Engineering an antibody Fv against dynein light chain roadblock

The target was dynein light chain roadblock, with this sequence: MSQEVEETLKRIQSHKGVVGTIVVNNEGIPVKSTLDNTTTVQYAGLMSQLADKARSVVRDLDPSNDMTFLRVRSKKHEIMVAPDKDFILIVIQNPTD

The starting Fv, numbered sequentially along each chain, was: VH: QVQLVQSGAEVKKPGASVKVSCKASGYTFTSYAMHWVRQAPGQGLEWMGYIRAGLDETKYNEKFKGKATMTSDTSASTAYMELSSLRSDDTAVYYCARQSDIGSGLGYWGQGTTVTVSS VL: DIVMTQSPSTLSASVGDRVTITCKASQSISDYLAWYQQKPGKAPKLLISDATSLESGVPSRFSGSGSGTEFTLTISSLQPDDFATYFCQQLFDAPYTFGQGTKLEIK

Folding the sequences together gives this model.
Amino acid sequence: MSQEVEETLKRIQSHKGVVGTIVVNNEGIPVKSTLDNTTTVQYAGLMSQLADKARSVVRDLDPSNDMTFLRVRSKKHEIMVAPDKDFILIVIQNPTD
Amino acid sequence: QVQLVQSGAEVKKPGASVKVSCKASGYTFTSYAMHWVRQAPGQGLEWMGYIRAGLDETKYNEKFKGKATMTSDTSASTAYMELSSLRSDDTAVYYCARQSDIGSGLGYWGQGTTVTVSS
Amino acid sequence: DIVMTQSPSTLSASVGDRVTITCKASQSISDYLAWYQQKPGKAPKLLISDATSLESGVPSRFSGSGSGTEFTLTISSLQPDDFATYFCQQLFDAPYTFGQGTKLEIK
Repeated sequence: MSQEVEETLKRIQSHKGVVGTIVVNNEGIPVKSTLDNTTTVQYAGLMSQLADKARSVVRDLDPSNDMTFLRVRSKKHEIMVAPDKDFILIVIQNPTD
Repeated sequence: QVQLVQSGAEVKKPGASVKVSCKASGYTFTSYAMHWVRQAPGQGLEWMGYIRAGLDETKYNEKFKGKATMTSDTSASTAYMELSSLRSDDTAVYYCARQSDIGSGLGYWGQGTTVTVSS
Repeated sequence: DIVMTQSPSTLSASVGDRVTITCKASQSISDYLAWYQQKPGKAPKLLISDATSLESGVPSRFSGSGSGTEFTLTISSLQPDDFATYFCQQLFDAPYTFGQGTKLEIK
């Protein structure tokens, strides 16, 4: 379980443009990260809250639907949040043009 | 095969500056923080700061603010540390070190750059 | 700043001995602790990350334990190649401070 999570993080982190990868549990607590502790806690908390709201919106619009991932692009970065059954994956990457 | 190759030894007089380089290869430079660590002769290790080019983020040990300036050139996959207003107690080996892929630790180290400050 | 205190400062032991080095943090750092080995004239080498995780290529006679404020590096059967200075480092909160080091001398 922990080894599978680490292998997944290494694979994602090797992709071009990825600058950070965080795995959080379903309570929003970081399990593993490629970022320092302070940055990890900040991203995990904020993005988990945003993802929870986005999931609710998708289900409110169509109760038979489910959010599969959320992508937020800003001037400096793109943040992807992908729920998995046991975890939430957060990937920070450079925006591609 | 992550490799960090640092610039060569420097001998400087008090009051001068020096710029140490750390050329990275074998990984995507923007994906990981580059740390700087110093070791004065016969002493332990001292964390100076890091630069994370991918997040445009620099973090300094307060002790070295104003002394050290960390920059990078992403197109050259190279990190730099400039030391200003050198004093004899700045004599040390300066290492660049990349964070580990996962977990807490500095997994990859340059060979070190000796900076000697003498009159 | 989080202070990391290592003990002992110097340790003498024989090949085959089990040796233990302790690192204490001035506040809880969870498991955000690394152990390094450094030989004279060389850069440090990461042995253990996250207090207990053995790095790839590091011999299994090295192990780490602890969490919170007290951490231990153990070498189960000392080899001649293990003569070195050992450092811990906390990576919980900046500045990411090192312990003062433990010099391991082989009798």

All structures and binding effects described here were predicted by computation, and none was measured.

Design 1 changed heavy leucine 55 to tyrosine and light phenylalanine 92 to tyrosine, and was predicted to be severely damaging. In its parent, the starting Fv, heavy Leu55 rested against target Val19 and His77, while the backbone of light Phe92 hydrogen-bonded to target Asn37. The variant gave no reliable bound structure. A ring at heavy 55 may have been too bulky, though either edit could have been responsible, and neither was kept.

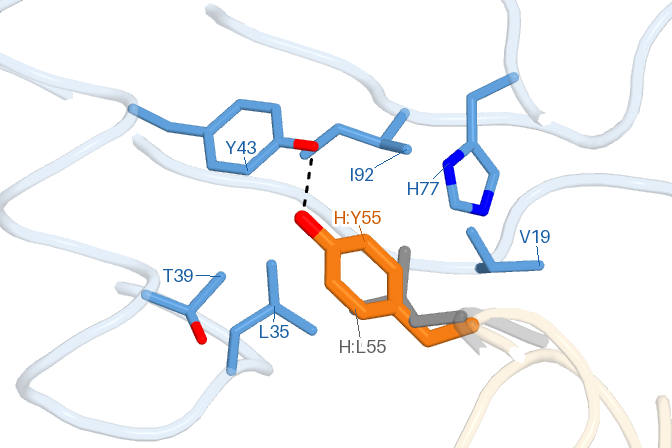
Heavy leucine 55 to tyrosine near target Val19, Leu35 and His77, with the old side chain gray, the new one orange and target residues blue. These views use one predicted model apiece and draw its polar contacts as dashes; some don't hold up in repeat predictions, and the text doesn't count them.

Design 2 changed heavy threonine 30 to isoleucine and heavy arginine 52 to histidine, a pair predicted to be highly advantageous. Heavy Thr30 had only grazed target Val19 and Asn94, whereas isoleucine packed against Val19, a strand residue. Heavy Arg52 had lain against target Leu35; histidine packed against Val19 and hydrogen-bonded to its backbone. Elsewhere, heavy Glu57 lost a repulsive approach to target Asp36. Covering the nonpolar valine from both CDR-H1 and CDR-H2 probably helped, and this design became the parent.

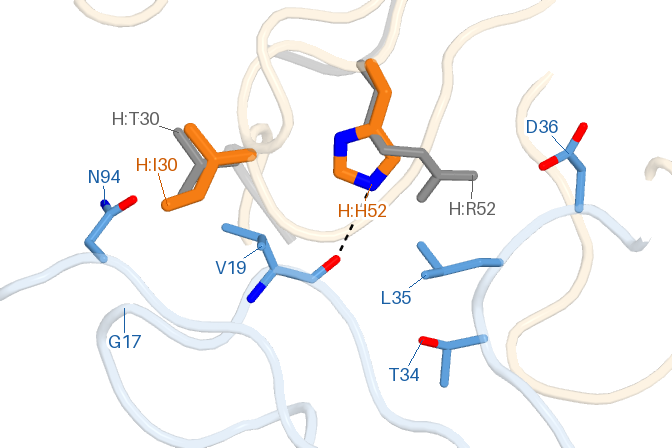
Heavy threonine 30 to isoleucine and arginine 52 to histidine, with target Gly17, Val19 and Leu35.

In design 3, heavy threonine 28 to asparagine and heavy glutamine 99 to leucine were together predicted to be advantageous. Heavy Thr28 had made no lasting contact, but the asparagine amide hydrogen-bonded to the target's loop backbone at His15, Lys16 and Val18. In CDR-H3, leucine gave up the glutamine's bond to the backbone of target Thr34. Heavy Tyr32 also moved from target Gln13 to Thr34, so the gain could not be traced to one contact. Both edits were carried forward.

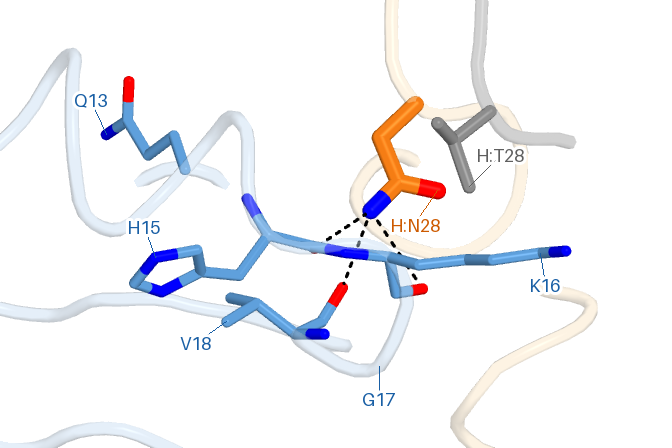
Heavy threonine 28 to asparagine, with target His15, Lys16 and Val18.

Design 4 combined heavy glycine 54 to valine with light tyrosine 96 to leucine and was predicted to be strongly damaging. The backbone of heavy Gly54 had bonded to target His77, and light Tyr96 had both packed against and hydrogen-bonded to target Asp36. No dependable complex emerged. Valine may have strained a loop shape suited to glycine, and leucine lacked the tyrosine hydroxyl. Design 3 remained the parent.

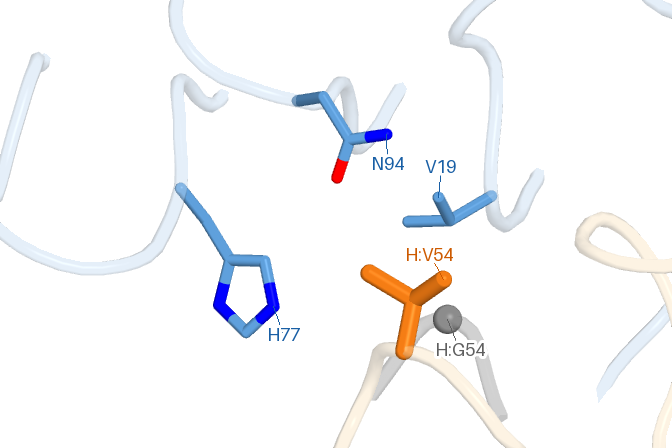
Heavy glycine 54 to valine, with target Val19, His77 and Asn94.

Heavy histidine 52 to leucine and light tyrosine 96 to tryptophan made design 5, which was predicted to be severely damaging. The variant could not be placed on the target with confidence. Leucine could not reproduce the histidine's bond to the backbone of target Val19, and the larger tryptophan may have fitted poorly beside target Asp36. Both edits were dropped.

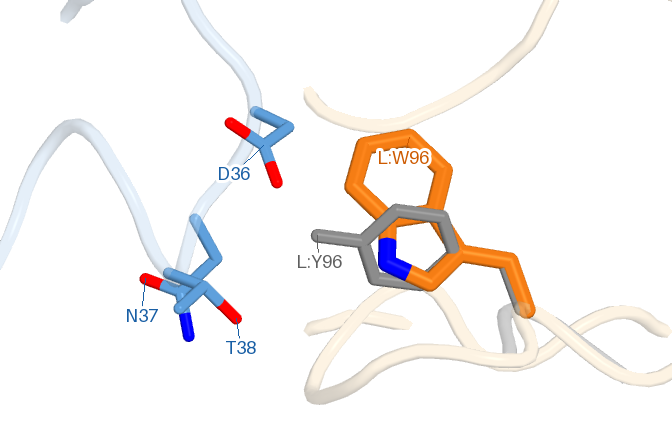
Light tyrosine 96 to tryptophan, laid onto the parent's pose, with target Asp36, Asn37 and Thr38.

Design 6 returned heavy isoleucine 30 to threonine and changed light tyrosine 96 to threonine. The predicted effect was highly damaging. Packing against target Gly17 and Val19 dwindled to a slight touch on Val19, and the short light Thr96 lost hold of target Asp36. Heavy Asn28 also lost its bonds to the target backbone, suggesting that the disturbance spread along CDR-H1. The parent was retained.

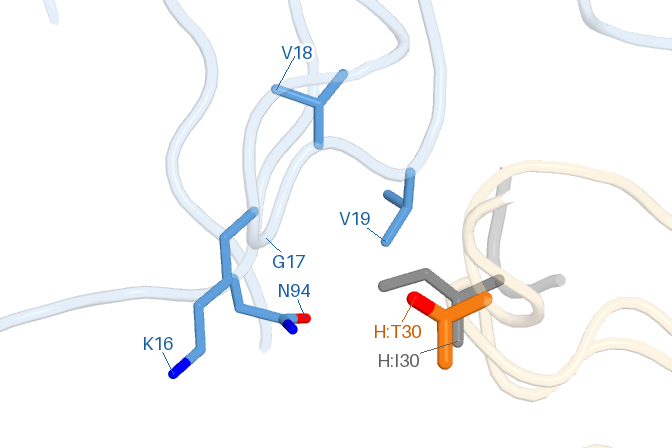
Heavy isoleucine 30 to threonine, with target Gly17 and Val19.

Design 7, with heavy asparagine 28 to phenylalanine and light aspartate 93 to histidine, was predicted to be very damaging. The phenyl ring lay against target Ser14, His15 and Lys16 but could not replace the amide's hydrogen bonds. Light His93 only brushed target Thr38, to which the aspartate had bonded. The new packing apparently did not make up for the lost polar contacts, and the design was set aside.

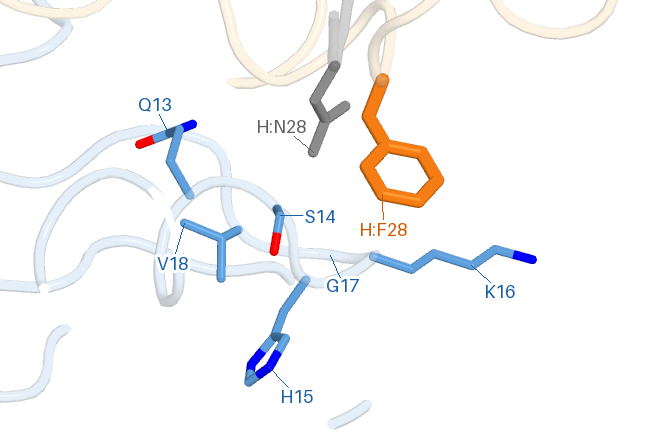
Heavy asparagine 28 to phenylalanine, with target Ser14, His15 and Lys16.

In design 8, heavy leucine 55 to lysine and heavy isoleucine 102 to glutamine were predicted to be severely damaging. Heavy Leu55 had packed against target Leu35, while heavy Ile102 scarcely reached target Lys32. Placing a charge beside the target's leucine was a plausible cost, but there was no trustworthy bound model to confirm it. Neither edit was kept.

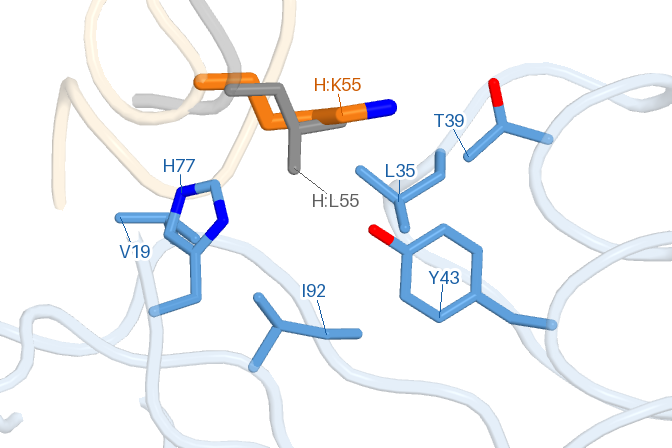
Heavy leucine 55 to lysine, with target Val19, Leu35 and Ile92.

Design 9 changed heavy tyrosine 32 to phenylalanine and heavy histidine 52 to asparagine, and was predicted to be strongly damaging. Phenylalanine preserved the packing against target Thr34. Asparagine lost the histidine's hydrogen bond and packing at target Val19 and only skimmed target Leu35. This pointed to heavy 52 as the likelier cause, where a polar group without the ring seemed insufficient. The parent stood.

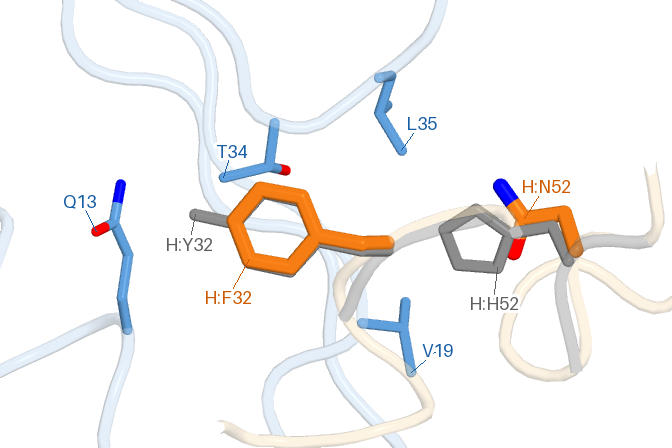
Heavy tyrosine 32 to phenylalanine and histidine 52 to asparagine, with target Val19, Thr34 and Leu35.

Heavy glycine 54 to tyrosine and heavy aspartate 101 to tryptophan, in design 10, were predicted to be highly damaging. Both original residues had bonded through their backbones, to target His77 and Lys32 respectively. The variant had no convincing bound arrangement and was discarded. As with valine earlier, a side chain at heavy 54 may have lacked room, although the tryptophan could also have interfered.

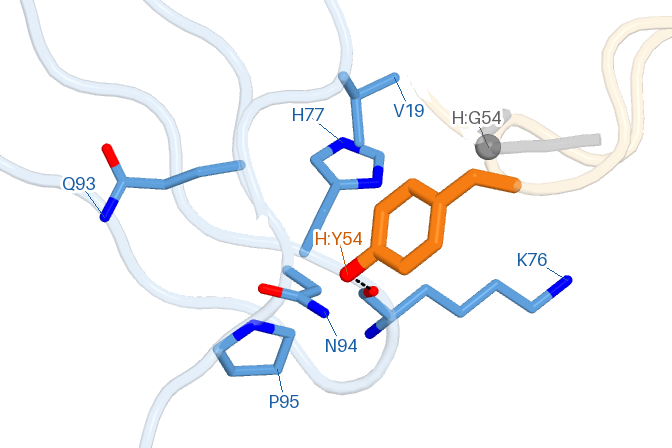
Heavy glycine 54 to tyrosine, with target Lys76, His77 and Asn94.

Design 11 paired heavy tyrosine 32 to glutamate with heavy aspartate 101 to phenylalanine, a combination predicted to be very damaging. The phenylalanine packed broadly against target Glu6, Leu9, Lys10, Gln13 and Thr34, but the backbone bond to target Lys32 disappeared. Glutamate hardly touched target Thr34, and heavy Asn28 and Ser31 lost their bonds to target Val18. The loosening of CDR-H1 probably outweighed the added packing, and the edits were dropped.

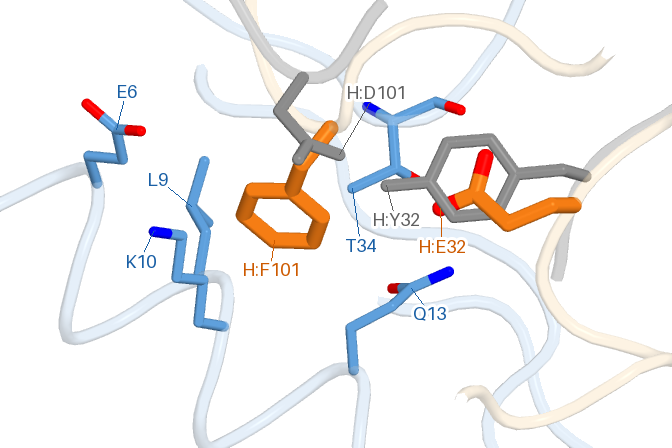
Heavy tyrosine 32 to glutamate and aspartate 101 to phenylalanine, with target Leu9, Gln13 and Thr34.

Design 12 returned heavy asparagine 28 to threonine and changed heavy glutamate 57 to alanine. The pair was predicted to be tolerated, with essentially no net change. Threonine lost the bonds to the target loop, alanine gave up a faint contact with target Thr39, and light Tyr96 gained bonds to target Thr38. Either the asparagine mattered less than its contacts suggested, or the other changes compensated. Design 3 stayed the parent.

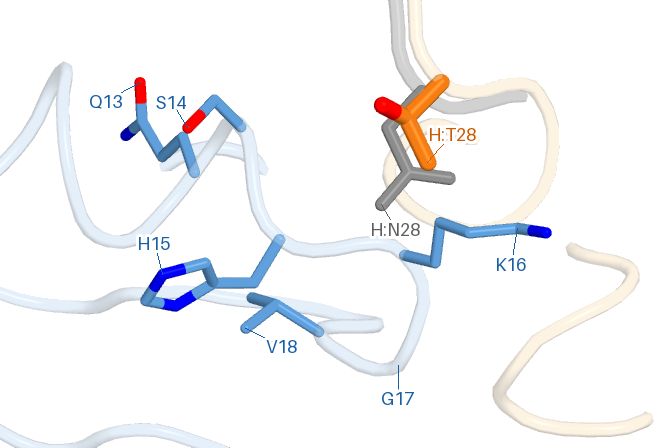
Heavy asparagine 28 to threonine, with target His15, Lys16 and Val18.

Design 13 changed heavy glutamate 57 to lysine and light alanine 94 to threonine, and was predicted to be advantageous. Lysine hydrogen-bonded to Thr39, on a target helix that glutamate had merely brushed, while light Thr94 made only glancing contacts with target Asp36 and Thr38. Heavy Leu55 gained packing against target Ile92, and light Tyr96 bonded to target Thr38. A long, positive donor may have suited the surroundings of Asp36, though the lysine was never tried alone. This design became the parent.

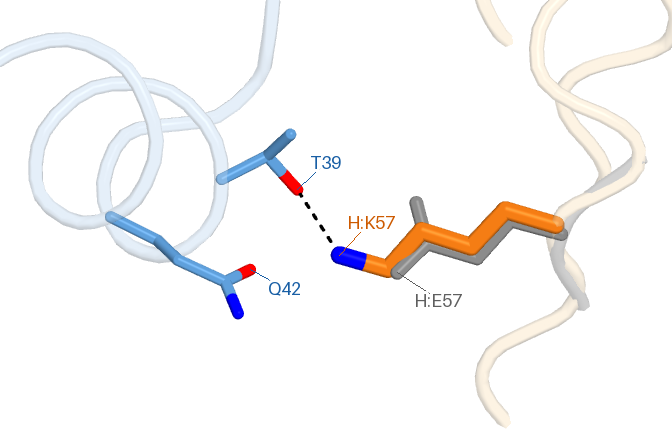
Heavy glutamate 57 to lysine, with target Thr39 and Gln42.

In design 14, heavy isoleucine 30 to leucine and heavy aspartate 56 to glutamine were predicted to be strongly damaging. Leucine, equal in size but differently branched, failed to reproduce the close fit against target Gly17 and Val19. Neutral glutamine lost the aspartate's salt bridge to target Lys76. Either loss could have explained the result, and the parent was unchanged.

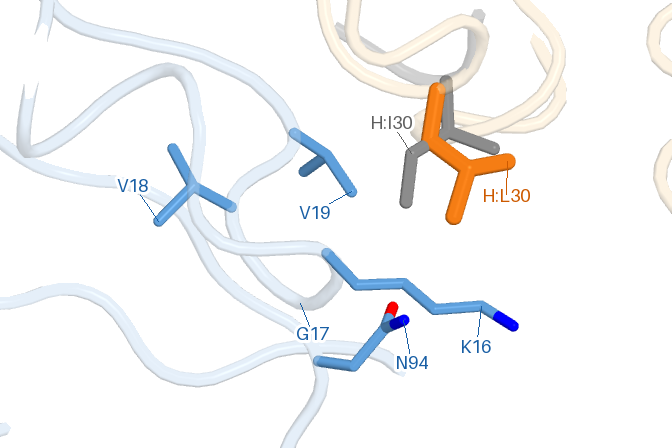
Heavy isoleucine 30 to leucine, with target Gly17, Val19 and Asn94.

Design 15, with heavy serine 31 to alanine and heavy tyrosine 32 to serine, was predicted to be severely damaging. The edits removed the hydroxyl that had bonded to the backbone of target Val18 and the ring that had covered target Thr34. No reliable complex was obtained, perhaps because CDR-H1 lost adjacent supports at once. Neither edit went forward.

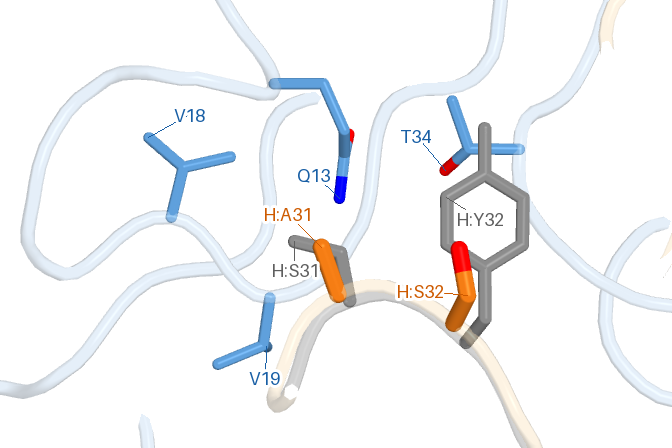
Heavy serine 31 to alanine and tyrosine 32 to serine, with target Val18 and Thr34.

Design 16 changed heavy histidine 52 to phenylalanine and heavy leucine 99 to lysine, and was predicted to be highly damaging. Its position on the target was too uncertain to interpret. Phenylalanine kept a ring but had no nitrogen to bond to the backbone of target Val19. Lysine may also have been poorly accommodated where leucine had lightly touched target Thr34, Leu35 and Asp36. The edits were discarded.

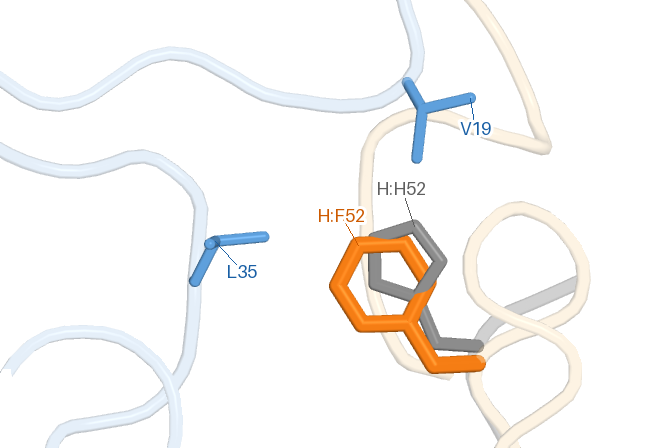
Heavy histidine 52 to phenylalanine, with target Val19 and Leu35.

Design 13 was the best overall, predicted to be far better than the starting Fv and to form a confidently modelled interface. Its edits had introduced heavy Asn28, Ile30, His52, Lys57 and Leu99, and light Thr94.

Its sequence was: VH: QVQLVQSGAEVKKPGASVKVSCKASGYNFISYAMHWVRQAPGQGLEWMGYIHAGLDKTKYNEKFKGKATMTSDTSASTAYMELSSLRSDDTAVYYCARLSDIGSGLGYWGQGTTVTVSS VL: DIVMTQSPSTLSASVGDRVTITCKASQSISDYLAWYQQKPGKAPKLLISDATSLESGVPSRFSGSGSGTEFTLTISSLQPDDFATYFCQQLFDTPYTFGQGTKLEIK

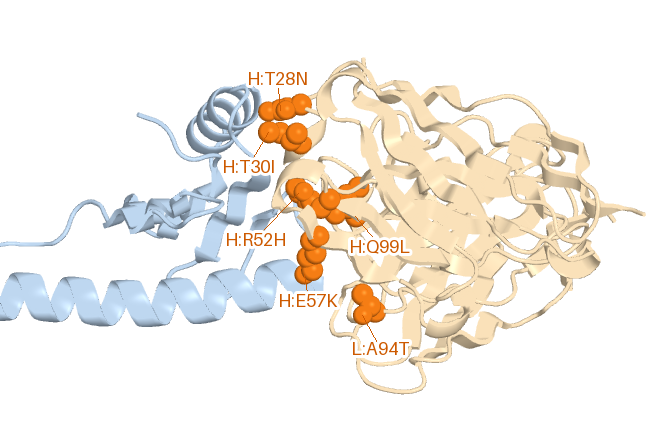
The whole final complex, with the target pale blue, the Fv pale orange and side chains that differ from the start as orange spheres.

The predictions favored a binder that combined close packing around target Val19 and Leu35 with hydrogen bonds to the nearby target backbone. Because edits always came in pairs, each positional preference remained an inference. The best supported were isoleucine at heavy 30, for its nonpolar, beta-branched shape, and histidine at heavy 52, which offered both a ring and a hydrogen bond. Around them, the favored design had a small hydroxyl at heavy 31, an aromatic ring at heavy 32, glycine at heavy 54 and leucine at heavy 55. Asparagine at heavy 28 suited the target loop but appeared replaceable by threonine.

On the polar parts of the site, the predictions favored an acid at heavy 56 facing target Lys76, lysine at heavy 57 reaching target Thr39, and tyrosine at light 96 against target Asp36 and Thr38. Heavy Tyr50 and light Tyr32, never edited, bonded to target Asp36 and Asn37 respectively. The predictions disfavored added bulk at heavy 54 or 55, charge at heavy 32 or 55, and aromatic packing gained at the expense of existing hydrogen bonds.